The target is an SMI1/KNR4 family protein from Bacteroides.

Target sequence: MNLLTFEEIIKSIEDKTKDVNPEFCEGIVLRQVNIPFSQIEHIESELGVEIKNQDFINCILKYNFGNFGCLSYQFGYNDEKSLNWIIQRNRDYYDYDILREMKLLIIANGDPYTVLVDYVTGEVFVIASDIHYNDRILIASSFELFVRGVCTAQYAMWNNGMKEFLELVYKIFPKESFIFWEHL

Starting minibinder: QKFDLDRTPMPQVMVKVPDMNLAEARELLAQIIQHLADNPDMDPDARGVREKLREFVEERIAKLQ

Folding the sequences together gives this model.
Amino acid sequence: MNLLTFEEIIKSIEDKTKDVNPEFCEGIVLRQVNIPFSQIEHIESELGVEIKNQDFINCILKYNFGNFGCLSYQFGYNDEKSLNWIIQRNRDYYDYDILREMKLLIIANGDPYTVLVDYVTGEVFVIASDIHYNDRILIASSFELFVRGVCTAQYAMWNNGMKEFLELVYKIFPKESFIFWEHL
Amino acid sequence: QKFDLDRTPMPQVMVKVPDMNLAEARELLAQIIQHLADNPDMDPDARGVREKLREFVEERIAKLQ
């Protein structure tokens, strides 16, 4: 078993939901979109940050993360034309100033973790009520790998492949991340 | 049938709704309503997805009546 590509993820979800009226599938179907680069500049202006990681930029402009979630983790909902979903998650967050000092943005919430991206390095971390920012757990080396990881877990769950998925996790993800991947 | 509405893949739940009988659909609707009530601080975007599932199940129930 390998991590699904974005194309394979899109097809697997499309095949699963093909007989469901699309109006009921909002927020659970990954699709390719074309969000303008000016939306990156808009985030930077609204949040006072400089987003340098090209993998992260390319992913959030090319795919509808503003209307997508996987397992318990929701990126955004009902925002396929802008990146306002990132602004909404971060601007009024109680500890936003701390996250900005650390070069972190909240990009998803789930059970039990809040998911953070380092917008300079592209590294993805999790925190929780009992895991503070300085103790954040590295779970993926890039935003792309994080998304492909959780979406492959979803695929594995509905195909009885979680054993094979976890064997893949142990080969390709950091040991410190195993608590995250084992409890999806 | 019971679902863990936080951890079960939402496409896996959605695909089952069209094949549910009235009793099954009503049971799922009750489960969704209870889940939303039990989690008042749920992430608003994740709540939106579950509210859409509720609408889908309500439509199924209406068709069976």
């Amino acid at each position: 078993m390998n991590l699904l590509t974005f194309e394979e993820i899109i097809k697997s979800i499309e095949d699963k939901t093909k007989d469901v009226n699309p109006e009921f599938c909002e927020g659970i179907v990954l699709r390719q979109v074309n969000i303008p680069f000016s939306q990156i500049e808009h985030i930077e202006s609204e949040l006072g940050v400089e987003i340098k990681n090209q993998d992260f930029i390319n992913c959030i402009l090319k795919y509808n993360f503003g209307n997508f979630g996987c397992l318990s983790y929701q990126f955004g909902y009902n925002d396929e034309k802008s990146l306002n979903w990132i602004i909404q998650r971060n601007r009024d967050y109680y500890d936003y100033d701390i996250l900005r000092e650390m070069k972190l943005l909240i990009i998803a919430n789930g059970d039990p973790y809040t998911v953070l991206v380092d917008y300079v390095t592209g590294e993805v971390f999790v925190i929780a009520s009992d895991i503070h920012y300085n103790d954040r757990i590295l779970i993926a080396s890039s935003f792309e790998l994080f998304v492909r990881g959780v979406c492959t877990a979803q695929y594995a769950m509905w195909n009885n492949g979680m054993k094979e998925f976890l064997e893949l996790v142990y080969k390709i993800f950091p040991k410190e991340s195993f608590i995250f991947w084992e409890h999806l | 049938q019971k679902f863990d509405l936080d951890r079960t893949p939402m496409p896996q739940v959605m695909v089952k709704v069209p094949d549910m009988n009235l009793a099954e659909a009503r049971e799922l609707l009750a489960q969704i309503i209870q889940h939303l009530a039990d989690n008042p601080d749920m992430d608003p975007d994740a709540r939106g997805v579950r509210e859409k599932l509720r609408e889908f199940v309500e439509e199924r129930i209406a068709k069976l009546q």

All structures and binding outcomes here are computational predictions, and none has been measured.

Problem: Do the binder swaps D45A, A46M and E55D improve binding, or are they a liability?

Solution: They improve predicted binding, and this design becomes the parent. In the binder's third helix, Ala45 gives up aspartate's salt bridge to target Arg89 and its contact with Tyr77, while Met46 reaches target Asn109 and Gly110. The shorter Asp55 only grazes target Phe24. Methionine's added reach may outweigh the losses, but no swap is tested alone.

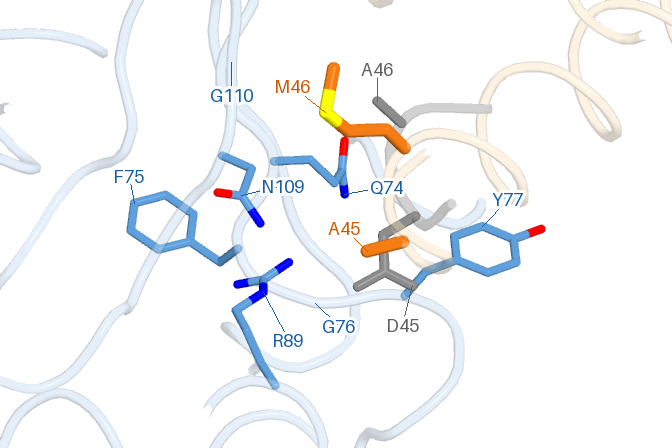
D45A and A46M near target Tyr77, Arg89, Asn109 and Gly110, with old side chains gray, new ones orange and target residues blue. Each close-up shows one of several predicted models, with close polar atoms joined by dashes; the description keeps to bonds found in a majority of the models.

Problem: Would dropping the design with G48I, K52I and F56I mean missing a better binder?

Solution: No, predicted binding declines sharply, and the binder cannot be placed reliably. In the parent's third helix, Gly48 lies beside target Tyr77, Lys52 rests on Phe24, and Phe56 covers Val20 and Phe24. Branched isoleucines may fit this face poorly.

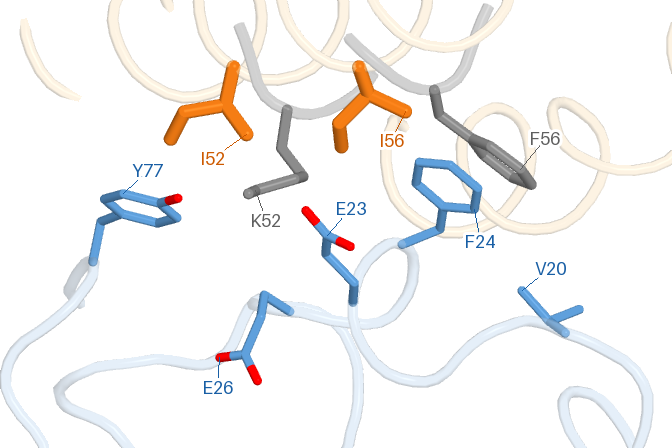
K52I and F56I near target Val20, Phe24 and Tyr77.

Problem: What's the binding verdict on M14A, G48S and F56V?

Solution: Unfavorable: much weaker predicted binding, with no dependable model of the complex. Met14, in the parent's first helix, touches target Ile28. Shrinking both it and Phe56 plausibly leaves a greasy patch uncovered, though the new serine could also contribute.

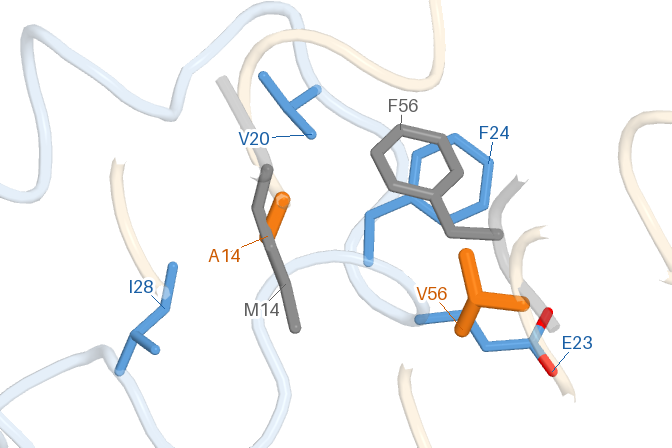
F56V and M14A near target Val20, Phe24 and Ile28.

Problem: Do R7M, M46Y and E59K impair binding?

Solution: Yes, modelled binding is badly impaired. The parent's Arg7, in a loop, forms a salt bridge with target Asp111, whereas neutral Met7 finds no lasting partner. Tyr46 still meets target Asn109 and Gly110, and Lys59 still meets Phe24. The lost charge pair is therefore the most visible suspect, though not a proven one.

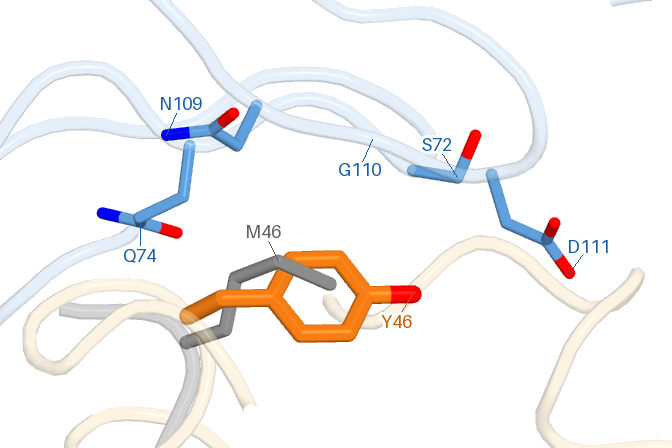
M46Y near target Asn109, Gly110 and Asp111.

Problem: Does the design with P11E, G48V and F56Y show enhanced affinity over the parent?

Solution: No, predicted affinity is greatly diminished, and the binder's position is uncertain. The parent's Pro11 nestles against target Ile28 and Gln154. Glutamate would put a charge beside that isoleucine, valine could crowd target Tyr77, and tyrosine adds a hydroxyl at an oily contact. Any of these might be costly.

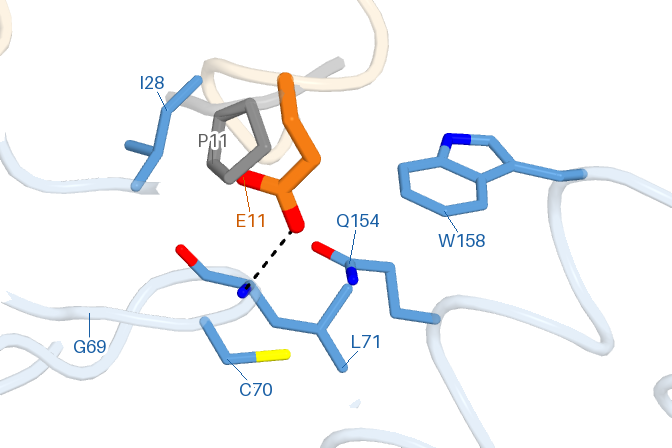
P11E near target Ile28, Gln154 and Trp158.

Problem: Do M14S, A45G and G48E help binding, or are they a liability?

Solution: They are a severe predicted liability, leaving no trustworthy binding arrangement. Serine offers less nonpolar surface for target Ile28, and glycine removes the methyl group from a residue lying against target Gly76. Every replacement of binder Gly48 so far accompanies a collapse, suggesting tight space there, but each comes with other swaps.

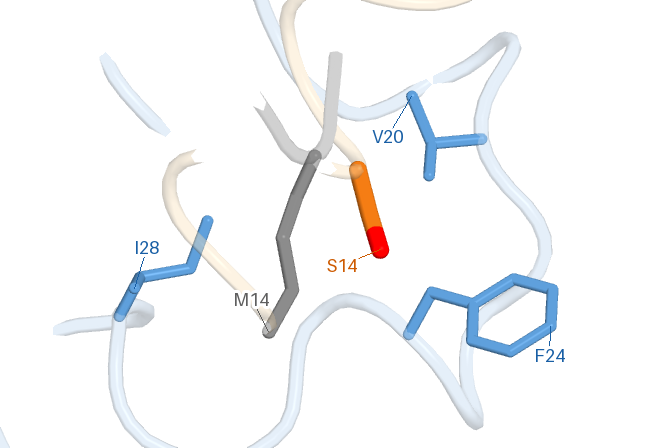
M14S near target Val20, Phe24 and Ile28.

Problem: I'm tempted to drop F56I alone from the panel. Would I miss a better binder?

Solution: No, computed binding falls steeply. Phenylalanine spans target Val20 and Phe24, while isoleucine keeps only Phe24. Binder Glu59 also ends up near the like-charged target Glu23. Since this swap stands alone, it suggests that being hydrophobic is not enough at position 56, where the ring's breadth seems to matter.

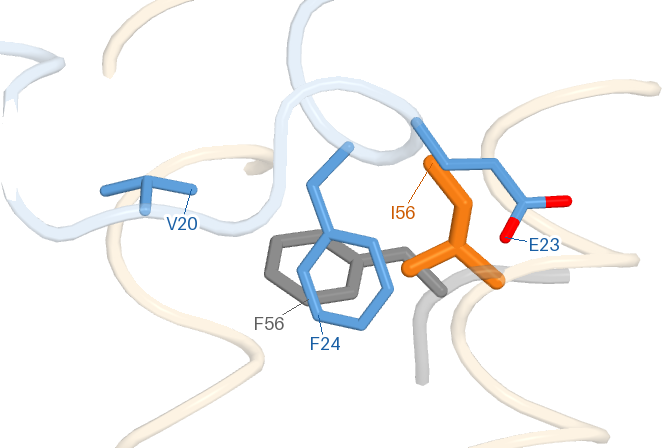
F56I near target Val20, Glu23 and Phe24.

Problem: What's the verdict on D6N, V15S and E59D?

Solution: Favorable: predicted binding is stronger, and this design is the new parent. In the binder's loop, Asn6 keeps aspartate's contact with target Asp111 without the opposing negative charge, and neighboring Arg7 gains hydrogen bonds to the backbone of target Asp111 and His183. Ser15 only brushes target Lys16 and Val20, while Asp59 stays on Phe24. Relief of repulsion is a plausible explanation, although the swaps share the credit.

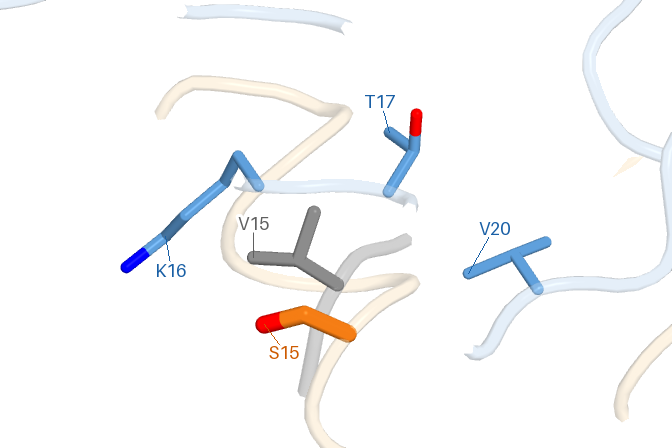
V15S near target Lys16, Thr17 and Val20.

Problem: Does M14F impair binding?

Solution: No, it improves modelled binding and is carried into the parent. Phe14 touches target Val20 and Ile28, as methionine does in the preceding model, but a broad, rigid ring may fill the space better. Elsewhere, binder Arg7 gains a salt bridge to target Asp111 and binder Gln12 a hydrogen bond to Trp158, while binder Met10 loosens from Ile28.

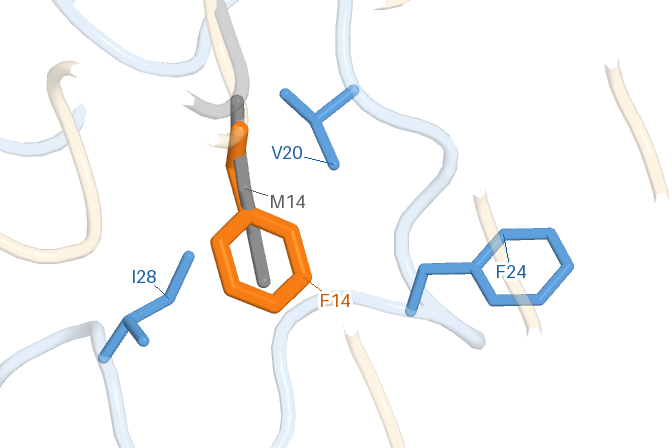
M14F near target Val20, Phe24 and Ile28.

Problem: Does the design with R7W, M46Q and D59N show enhanced affinity?

Solution: No, expected affinity is far lower, and no convincing complex emerges. Tryptophan cannot reproduce arginine's charge pairing with target Asp111. Gln46 makes the side chain facing target Asn109 and Gly110 more polar, and Asn59 removes a charge beside target Phe24. Their separate effects are unknown.

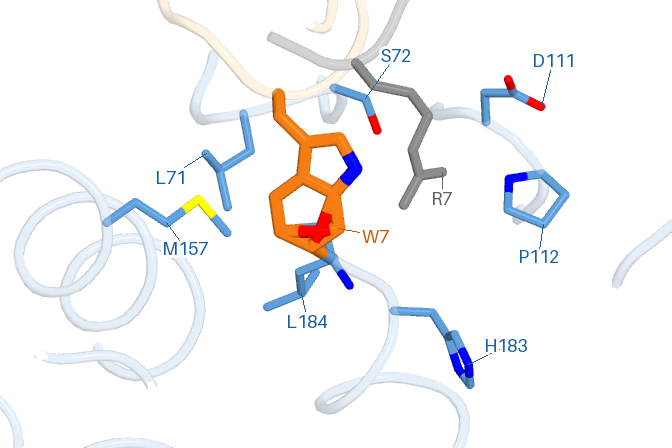
R7W near target Asp111, Pro112 and His183.

Problem: Does M10I improve binding, or is it a liability?

Solution: It's a large predicted liability. Both side chains only skim target Ile28 and Leu71, so the direct contacts don't explain the drop. Branching near the backbone may shift the binder's first helix and adjoining loop: Pro9 loses target Gln154, Pro11 trades Trp158 for Gln154, and Arg7 loses its hydrogen bond to the Asp111 backbone.

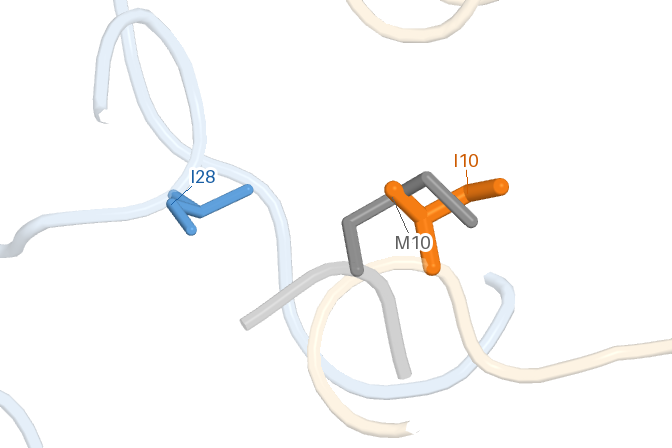
M10I beside target Ile28.

Problem: Would skipping R7Q, F14R and S15T mean missing a better binder?

Solution: No, predicted binding is far weaker. Gln7 still touches target Asp111, but loses the salt bridge and the hydrogen bonds to that residue and His183. Arg14 hydrogen-bonds to the backbone of target Phe24 and Glu26 and keeps Ile28, yet abandons Val20. Thr15 retains target Lys16. The new polar bonds apparently cannot make up for what is lost.

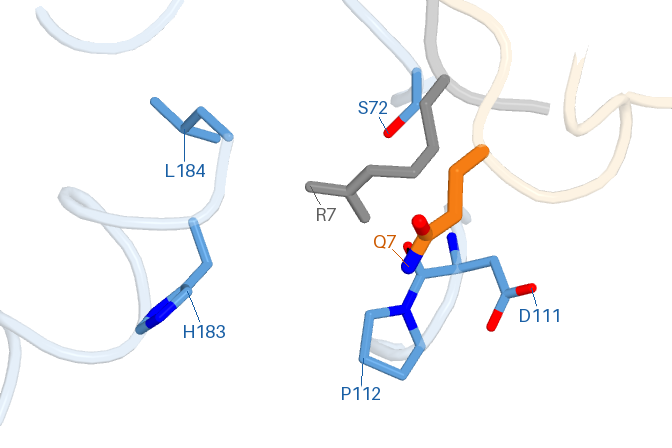
R7Q near target Asp111 and His183.

Problem: How do F14Q, P18D and K52Y fare?

Solution: Unfavorably: computed binding is much weaker, and the binder's placement is unreliable. Glutamine replaces the ring on target Val20 and Ile28, aspartate could repel target Asp19 where proline sat, and tyrosine removes a positive charge beside target Glu26. All are reasonable suspects.

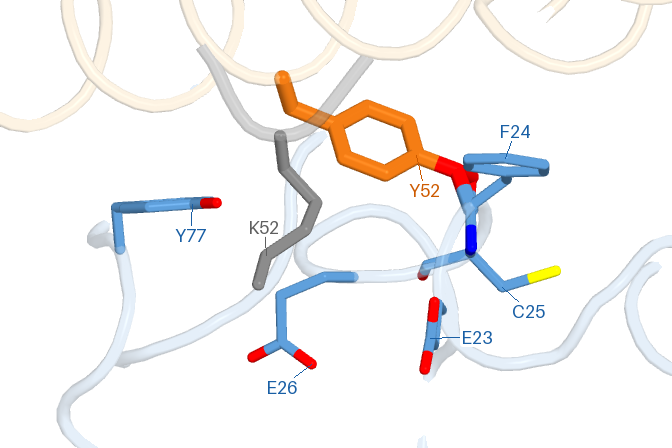
K52Y near target Glu23, Phe24 and Glu26.

Problem: Does V49A impair binding?

Solution: Yes, heavily, according to the prediction. From the third helix, valine meets target Gly27, Gln74 and Tyr77, whereas alanine reaches only Tyr77. Binder Arg7 also loses its hydrogen bonds to target Asp111 and His183, hinting that valine's bulk helps seat the whole binder.

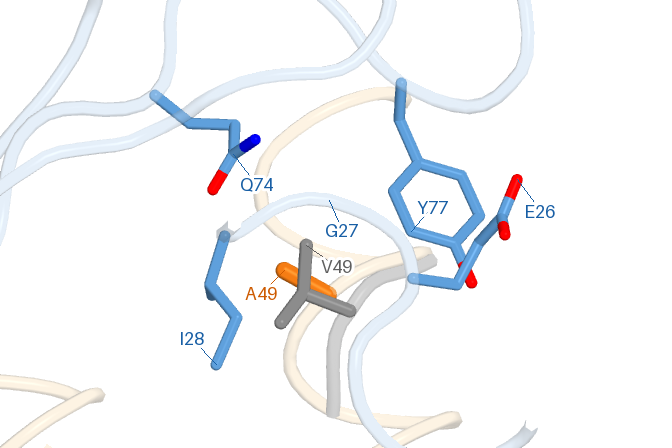
V49A near target Gly27, Gln74 and Tyr77.

Problem: Does the design with R7Y, S15D and K52Y show enhanced affinity over the parent?

Solution: No, modelled affinity is sharply diminished, with no well-defined complex. Asp15 could in principle pair with target Lys16, but the tyrosines remove positive charges beside target Asp111 and Glu26. Losing that complementarity may be responsible, though these swaps cannot be separated.

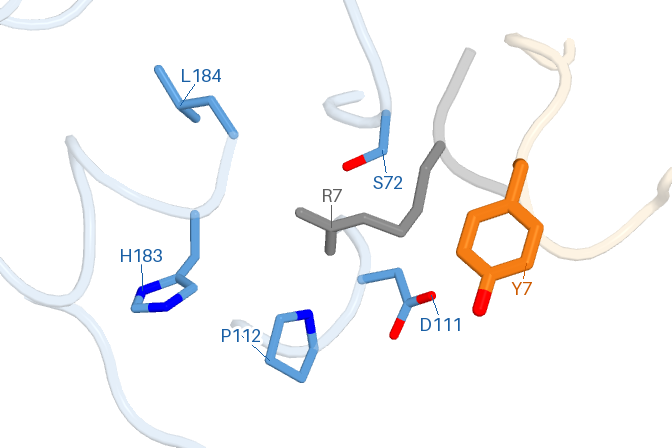
R7Y near target Asp111, Pro112 and His183.

The best design overall carries D6N, M14F, V15S, D45A, A46M, E55D and E59D. It is predicted to bind far better than the starting binder, and its interface is modelled with confidence.

Final sequence: QKFDLNRTPMPQVFSKVPDMNLAEARELLAQIIQHLADNPDMDPAMRGVREKLRDFVEDRIAKLQ

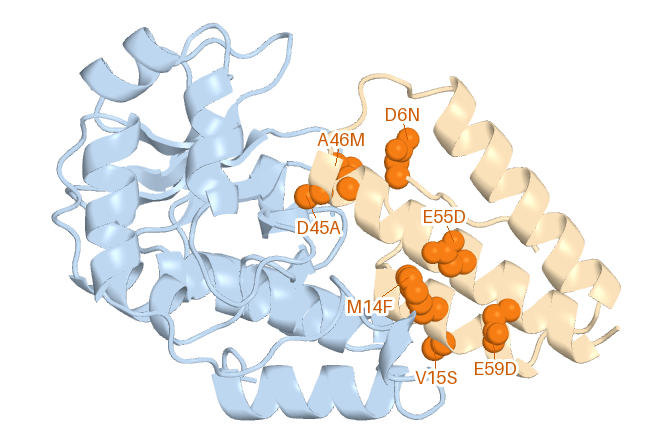
The final complex, with the target pale blue, the binder pale orange and side chains that differ from the start as orange spheres.

The predictions favor broad hydrophobic cover for target Val20, Phe24 and Ile28, supplied by binder Phe14 and Phe56. They also favor valine over alanine at binder position 49, against target Gly27, Gln74 and Tyr77, and methionine over isoleucine at position 10. These preferences have the firmest support, since each is tested by a single swap.

Combined swaps suggest that target Asp111 suits a positive, hydrogen-bonding Arg7 with a neutral Asn6 beside it. They also point toward keeping binder Pro11 by target Ile28, a small Ala45 by Gly76, a long Met46 by Asn109 and Gly110, Gly48 by Tyr77, and Lys52 by Phe24 and Glu26. Binder Asp43 pairs with target Arg89 in both the starting and final models, but is never varied.

The predictions discourage small or polar side chains at binder position 14, trimming positions 49 and 56, and branching at position 10. More tentatively, they argue against adding a side chain at position 48 or giving up the positive charges at positions 7 and 52.